Researcher: A tryptophan on one of the target's helices offers a broad ring to the binder, amid hydrophobic side chains and a few charges. The target is a DUF4336 domain-containing protein from Pezizales, possibly just one domain of it.

Target: MSKEQNMSATMVIRSVSPQITTLSVPFLRFNRFKFGGRATIVRLQTGNLAVFSPVSLTQEARDTVTSLGGNVSYIIAPDIEHHMQLGPWKAAYQNAQVIGPEGLREKRAKQGNEDVVIDHIFTKENKRSIKLPEDFAREFDVEYFDGHANKELAFLHKPTRTFINADLVFNLPAYEQYSKTGENPESGVYGKLMAMILGIHGKGQQRFIWWATAKDKNSFSQSAKVVAGWDFDKIIPCHGDVIETEGSAVFKRLFAWHL

Starting minibinder, 81 residues: EKPDPDDDDEDDEEFLEAFMEFLEDLAKDDSDVEEIAEEFQKKADDDEDPLPAAYAIFYKLFWDFDDDDDDDEEEEEEEEE

Here is the predicted structure of the unmutated complex.
Amino acid sequence: MSKEQNMSATMVIRSVSPQITTLSVPFLRFNRFKFGGRATIVRLQTGNLAVFSPVSLTQEARDTVTSLGGNVSYIIAPDIEHHMQLGPWKAAYQNAQVIGPEGLREKRAKQGNEDVVIDHIFTKENKRSIKLPEDFAREFDVEYFDGHANKELAFLHKPTRTFINADLVFNLPAYEQYSKTGENPESGVYGKLMAMILGIHGKGQQRFIWWATAKDKNSFSQSAKVVAGWDFDKIIPCHGDVIETEGSAVFKRLFAWHL
Amino acid sequence: EKPDPDDDDEDDEEFLEAFMEFLEDLAKDDSDVEEIAEEFQKKADDDEDPLPAAYAIFYKLFWDFDDDDDDDEEEEEEEEE
């Protein structure tokens, strides 16, 4: 059975709101750590689709895109880490415009990946002046955390009050992403360690942000204050469970040392 | 109240114990991780606060380790499996 067929069997497809569908998958780091992976598909008011942090393009994923209207106009790589599926998705949806941060194309080339042109590149210098296409810009606010180690792009989908990110907010254990596997993502010393560092309770993730990901604390603080002013109820991370309510309060707690 | 990242926490000892077990397990198959574990143990033995180092090491292992020019990409791919 191919890797794509195995991913289809465990892919969890869910409508988080009428405009937003998630593709949640199991994902291991070092064959030990159950991080999970998630793509988020937003149907814009025009009917076009924006795909965030794509996961494997399984037949289930293709069928989902078709059922949502079939027109992928945007593919977003929200940091320099979440890009492994850019090639397959761009090849399948060649008219899509790609959005990503500075340094991403160069990193992909160093790693031997397919070359994907990034149509809209966020840089530290342009992040307050960059102009995205109207149909996207009408519905999203974007903040580029150039001070984050992974060069994170954070997105607010305003009509649904939903914050979409990759490595800014984690919510491990990844129960939804592992829900079709029969595995317990919190089990063992590795699962417990992941929950201590990357769960939303306790000090672990606050400390991880402070000591590991906030590389330029002045710039990071400025970005965190922008997001703290956003109006959102949900947070959709790439790794871990969707935070269904009170997302702004969760964000403010996790980022309190920068606010 | 704005929390202080340097505040002691009763859970810190449990976290550091789990973190050391995690490092020792990874080090079994990787001499670069073994070297990282030895440096971390030195920091703990020298009465330095090990928490900042533990979080920085955690990030390096999961996000930065693959980009290190010292390692062959084939070896890094095997470690990620």
């Amino acid at each position: 059975m191919s890797k794509e067929q195995n991913m289809s069997a465990t892919m969890v497809i869910r409508s988080v709101s009428p405009q937003i569908t998630t593709l949640s998958v199991p994902f291991l780091r070092f064959n030990r750590f159950k991080f999970g992976g998630r793509a988020t598909i937003v149907r814009l008011q025009t009917g076009n689709l924006a795909v965030f942090s794509p996961v494997s393009l399984t037949q289930e994923a293709r069928d989902t895109v078709t059922s949502l209207g079939g027109n992928v106009s945007y593919i977003i790589a929200p940091d320099i880490e979440h890009h492994m599926q850019l090639g397959p998705w761009k090849a399948a949806y060649q008219n899509a415009q790609v959005i990503g941060p500075e340094g991403l194309r160069e990193k992909r080339a160093k790693q031997g990946n397919e070359d994907v042109v990034i149509d809209h590149i966020f840089t530290k210098e342009n992040k307050r002046s960059i102009k995205l296409p109207e149909d996207f810009a009408r519905e999203f606010d974007v903040e580029y955390f150039d001070g984050h180690a992974n060069k994170e792009l954070a997105f607010l989908h305003k009509p649904t009050r939903t914050f979409i990110n990759a490595d800014l907010v984690f919510n491990l254990p990844a129960y939804e992403q592992y829900s079709k596997t029969g595995e317990n993502p919190e089990s063992g010393v590795y699962g417990k360690l992941m929950a201590m560092i990357l769960g939303i309770h306790g000090k672990g993730q606050q400390r991880f942000i402070w000591w590991a990901t906030a590389k330029d604390k002045n710039s990071f603080s400025q970005s965190a204050k922008v997001v703290a002013g956003w109006d959102f109820d949900k947070i959709i991370p790439c790794h871990g469970d969707v935070i269904e309510t009170e997302g702004s309060a969760v964000f403010k707690r996790l980022f309190a040392w920068h606010l | 109240e704005k929390p202080d990242p340097d505040d002691d926490d009763e859970d810190d000892e449990e976290f550091l114990e789990a973190f050391m077990e995690f490092l020792e397990d990874l080090a079994k198959d990787d001499s670069d991780v073994e070297e990282i574990a030895e440096e971390f143990q030195k920091k703990a033995d020298d009465d330095e606060d090990p928490l900042p180092a533990a979080y920085a090491i955690f990030y390096k292992l999961f996000w930065d380790f693959d980009d290190d020019d010292d390692d062959d990409e084939e070896e890094e791919e095997e470690e990620e499996e």

How do they meet?

Modeller: The structures and binding effects here are all inferred by computation, not measured. The binder's third helix lays aromatic side chains against the target's F208, nearby loops and that tryptophan, W211. Its first helix covers the target's L193, M196 and I197 and forms salt bridges with R32 and R207. Each trial is compared with the reference, the best design so far.

Researcher: Take F58→L/F62→L in the third helix. F58 touches the target's M194, I197, L198 and F208, while F62 touches R29, F30, F33, F35 and M194.

Modeller: This is a poorer predicted binder. L58 keeps only I197. L62 holds its backbone hydrogen bond to R29 and reaches F208, but loses F30 and M194. Two smaller side chains probably underfill this hydrophobic surface.

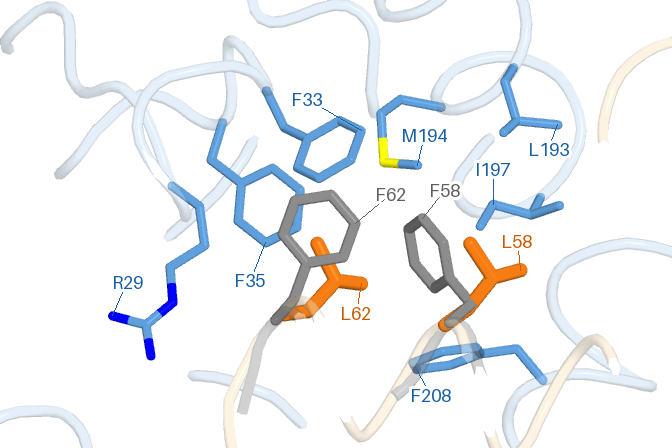
F62→L and F58→L near the target's F33, F35, I197 and F208, with old side chains gray, new ones orange and target residues blue. Throughout, dashed lines are the polar contacts of just the one model drawn; the discussion ignores those that don't recur across predictions.

Researcher: What about P52→I/Y55→P in the same helix? Both touch the target's W211, and Y55 also lies against I197, G204, R207 and F208.

Modeller: The result is a far poorer predicted binder, with no reliable placement on the target. Proline removes a broad ring and cannot donate the backbone hydrogen bond a helix needs. That makes it the likelier cause, though the mutations are not separated.

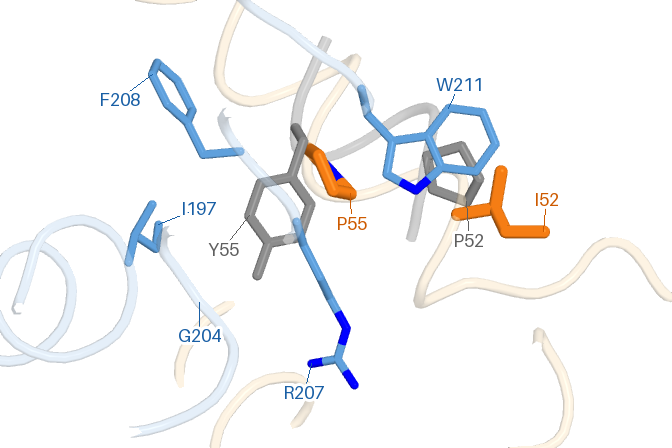
Y55→P and P52→I beside the target's R207, F208 and W211.

Researcher: And L61→K/E73→Y? L61, in the third helix, grazes the target's F30. E73, in the fourth, has no lasting contact.

Modeller: The pair makes a poorer predicted binder. Neither new residue holds the target, and the pose shifts. Despite some gains elsewhere, the binder's Y59 loses its hydrogen bond to N150, and F58 leaves L198. The cost may be indirect.

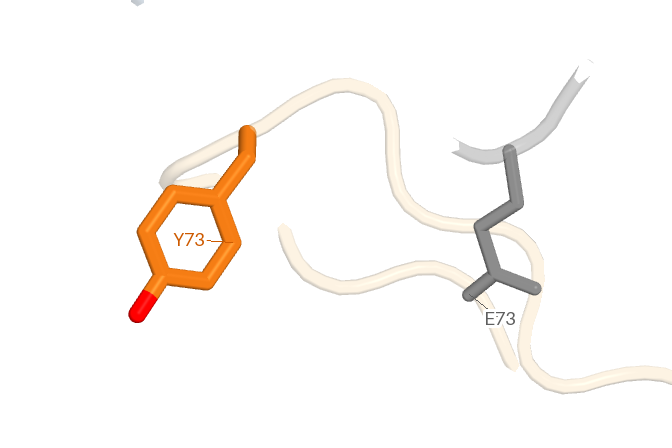
E73→Y, with the old binder overlaid on the new pose and no target residue near enough to draw.

Researcher: How does L51→F/E73→R fare? The binder's L51, in the third helix, rests against the target's W211, and E73 is again free.

Modeller: It is a poorer predicted binder. The pose moves, F51 meets R207 instead of W211, and R73 finds no partner. The ring may fit beside the tryptophan less well than leucine, but I cannot exclude a cost at position 73.

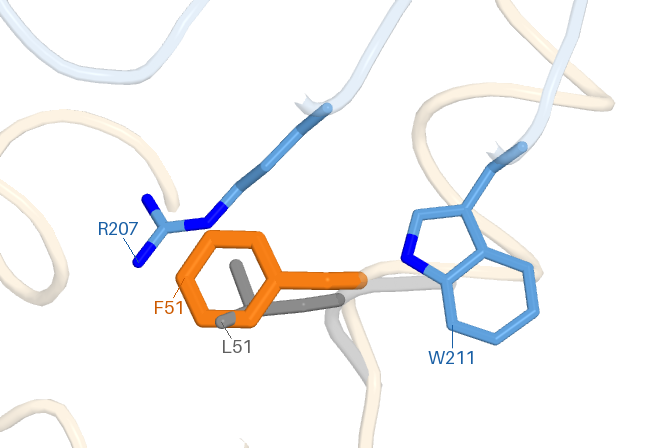
L51→F with the target's R207 and W211.

Researcher: K2→R/E80→T alters loops at both ends of the binder. K2 has no stable contact, and E80 brushes the target's L28.

Modeller: As a predicted binder, it is about level with the reference. R2 just reaches the target's W210, and T80 holds nothing. Such marginal contacts probably count for little.

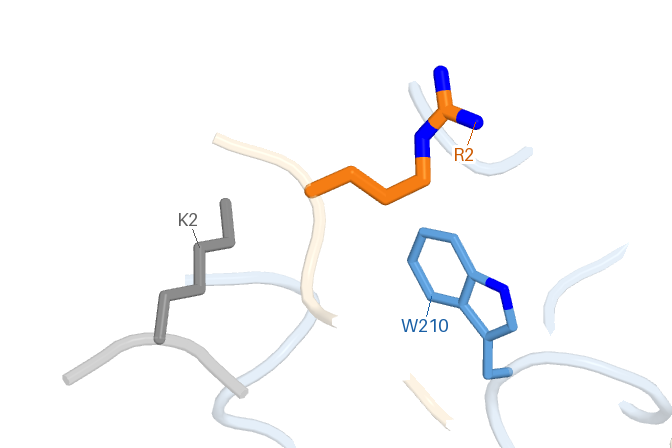
K2→R near the target's W210, with the old binder overlaid on the new pose.

Researcher: What of D7→S/F58→L? The binder's loop residue D7 skims the target's K203 and R207, and F58 covers M194, I197, L198 and F208.

Modeller: Predicted binding is essentially unchanged. S7 skims only K203, and L58 again keeps only I197. The binder's Y59 loses some packing, but F62 extends to L198 and F208, and D9 forms a salt bridge with K203. F62 may be covering for the smaller neighbour, which would explain why shrinking both costs more.

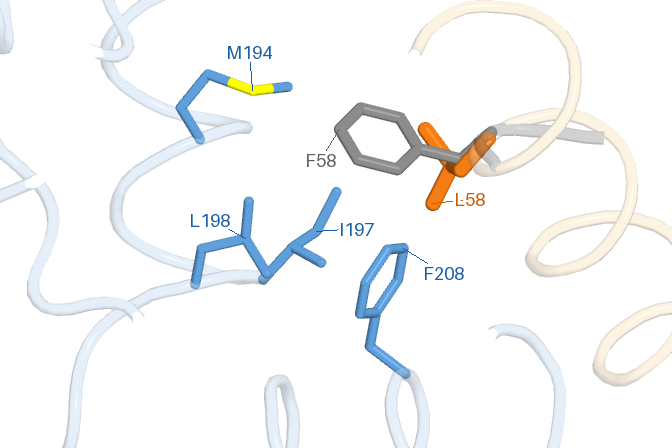
F58→L among the target's M194, I197, L198 and F208.

Researcher: D11→E lengthens a first-helix acid that has no regular partner on the target.

Modeller: It gives a comparable predicted binder. E11 comes only lightly against the target's K203, apparently too little to matter.

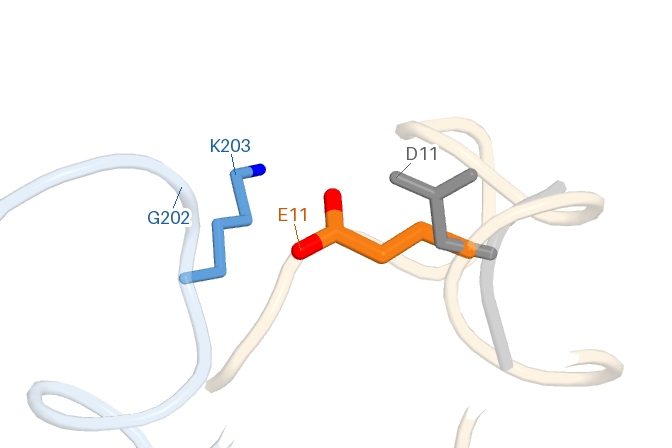
D11→E near the target's G202 and K203.

Researcher: And D12→E/L61→F? The binder's D12, in the first helix, forms a salt bridge with the target's R207, and L61 grazes F30.

Modeller: That yields a poorer predicted binder. E12 keeps the charge but hardly reaches R207, and F61 has no lasting contact. The pose shifts, with Y59 losing packing against N150 and T213. The salt bridge may depend on aspartate's length, although both variants that replace L61 also fare badly.

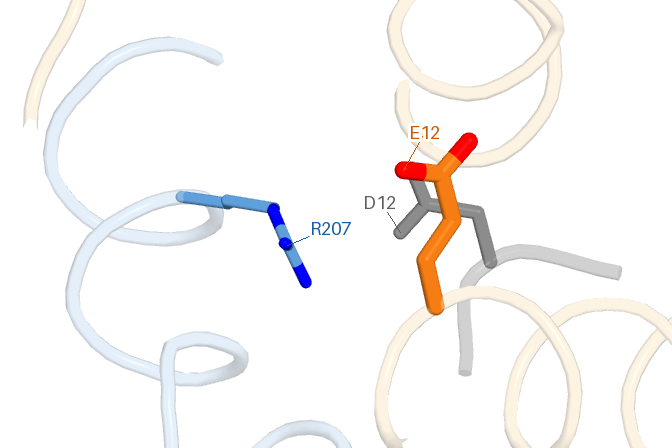
D12→E beside the target's R207.

Researcher: K2→Y/D12→Y puts rings in place of the binder's free lysine and the aspartate paired with the target's R207. What happens?

Modeller: The design is a poorer predicted binder. In a shifted pose, Y2 lies against the target's W210 and W211, while Y12 holds nothing. The new packing seems not to repay the lost salt bridge, which is the feature both D12 variants give up.

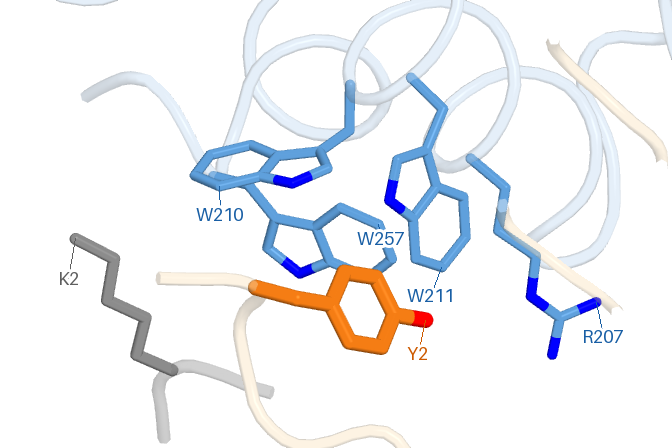
K2→Y near the target's R207, W210, W211 and W257, with the old binder overlaid on the new pose.

Researcher: What about D67→Y, in the loop after the third helix? D67 lightly touches the target's K107, K110 and Q111.

Modeller: It is neither a better nor a poorer predicted binder to any clear degree. Y67 finds no stable partner, so those polar contacts look dispensable. The pose shifts, and the binder's F19 meets the target's L193.

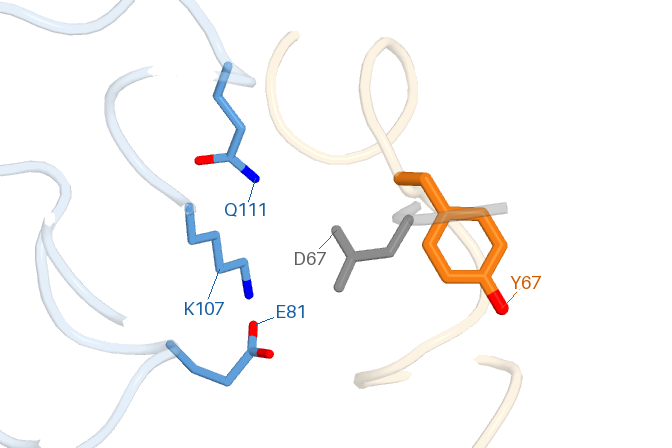
D67→Y near the target's E81, K107 and Q111.

Researcher: And D30→Y, in the loop after the first helix? The binder's D30 has no lasting contact.

Modeller: This is a better predicted binder and becomes the reference. Y30 rests against the target's F30, plausibly covering an exposed ring that aspartate suits poorly. As the pose shifts, the binder's P5 gains a backbone hydrogen bond to R207, and F19 meets L193. That F19 contact also appears in poorer designs, so it is unlikely to explain the gain alone.

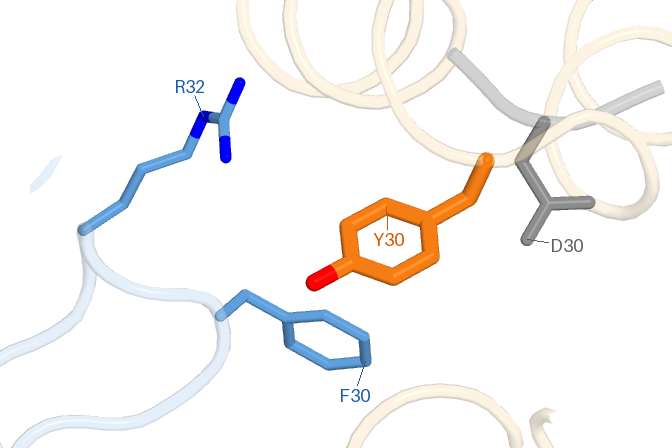
The binder's D30→Y beside the target's F30 and R32.

Researcher: With Y30 carried forward, consider L26→F/L51→M. The binder's L26, in the first helix, now touches the target's F30 and R32, and L51 touches W211.

Modeller: The outcome is a poorer predicted binder. F26 adds F33 and a backbone hydrogen bond to Y190, and M51 keeps W211. But the pose shifts, the binder's F62 leaves F30, and P5 loses its bond to R207. Local gains may be disturbing the wider fit, though neither mutation is isolated.

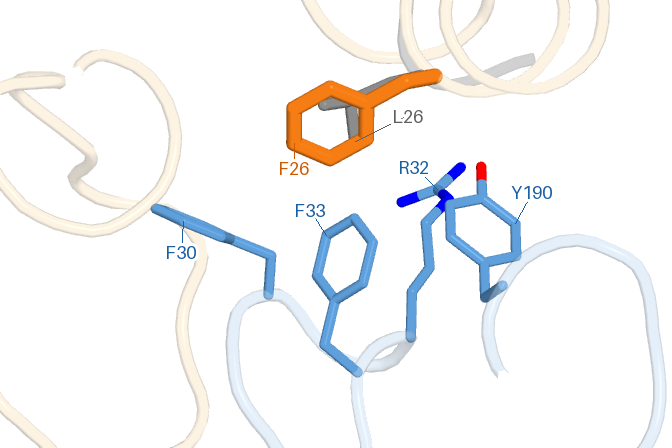
L26→F among the target's F30, R32, F33 and Y190.

Researcher: E81→Y changes the binder's last residue, which makes no regular contact. Does it matter?

Modeller: Predicted binding stays much the same. Y81 finds no partner either. The binder's P5 and D7 lose backbone hydrogen bonds to the target's R207, suggesting that those bonds contribute little.

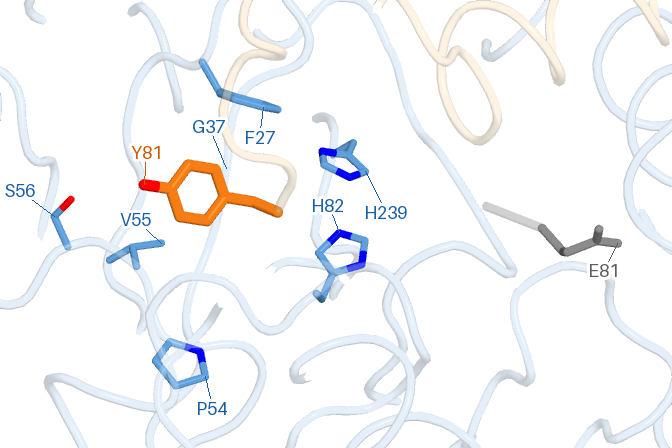
The binder's E81→Y near the target's F27, H82 and H239, with the old binder overlaid on the new pose.

Researcher: What about L26→Y/Y59→H? L26 touches the target's F30 and R32. Y59, in the third helix, lies against A149, N150, F208, A212 and T213, and hydrogen-bonds to N150.

Modeller: Here we get a much poorer predicted binder. Y26 keeps the leucine's partners, but H59 retains only A149 and A212. The binder's W63 also loses its hydrogen bond to D167, Y30 leaves F30, and F15 leaves M196. Histidine is probably too short and polar to replace tyrosine here, although a ring at 26 may share the blame.

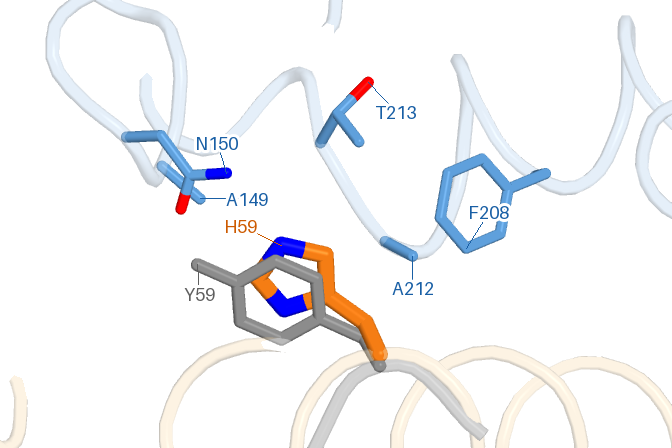
Y59→H among the target's A149, N150, F208, A212 and T213.

Researcher: And F22→V/W63→Y? The binder's F22, in the first helix, touches the target's Y190 and L193. W63, in the third, touches F35, E81, F170 and F208 and hydrogen-bonds to D167.

Modeller: Together they give a better predicted binder, which becomes the reference. V22 keeps both partners and adds F33 and V189. Y63 gives up the aromatic contacts but hydrogen-bonds to both N150 and D167. The pose shifts, bringing the binder's L26 against F33 and Y190, and L61 into a backbone hydrogen bond with R29. Valine may let the helix settle closer, and tyrosine's hydroxyl can both donate and accept bonds in this polar spot. Neither can be credited alone.

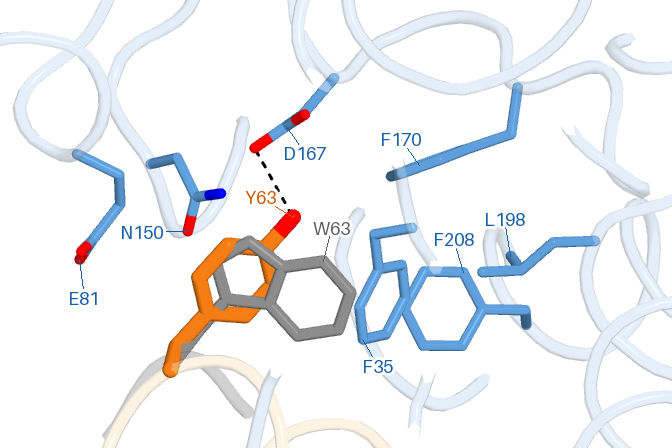
W63→Y among the target's F35, E81, N150, D167 and F208.

Researcher: Which design is best overall?

Modeller: The one carrying F22→V/D30→Y/W63→Y. It is a better predicted binder than the start, with a confidently modelled interface.

Final sequence: EKPDPDDDDEDDEEFLEAFMEVLEDLAKDYSDVEEIAEEFQKKADDDEDPLPAAYAIFYKLFYDFDDDDDDDEEEEEEEEE

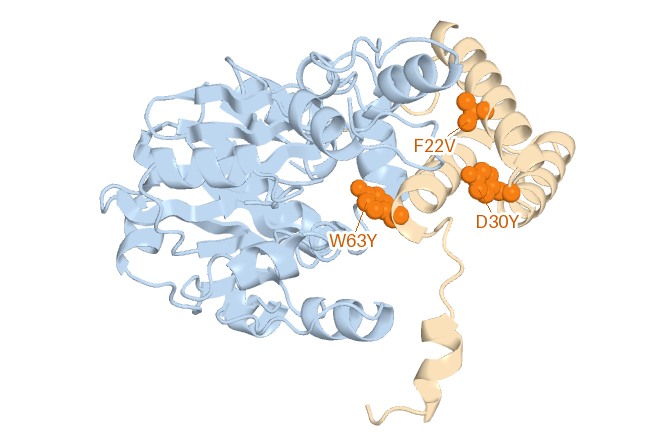
The final complex, with the target pale blue, the binder pale orange and side chains that differ from the start as orange spheres.

Researcher: What does this target want from a binder?

Modeller: The predictions favor an aromatic face on the binder's third helix: Y55 against the target's R207, F208 and W211, Y59 reaching N150, and F62 beside R29 and F35. Leucine can be tolerated at 58 while F62 remains. They also favor tyrosine at 30 against the target's F30, the only gain traced to a single mutation, and compact valine at 22 together with tyrosine at 63, which bonds to N150 and D167.

Around that core, they favor keeping D12 opposite the target's R207 and leucines at 26, 51 and 61, though this evidence comes from paired mutations. The binder's F15 against the target's hydrophobic helix and D25 paired with R32 persist but are untested. The predictions argue against proline at 55, histidine at 59, rings at 26, and shrinking 58 and 62 together. Rings that find no partner, as at 67 and 81, bring no predicted gain.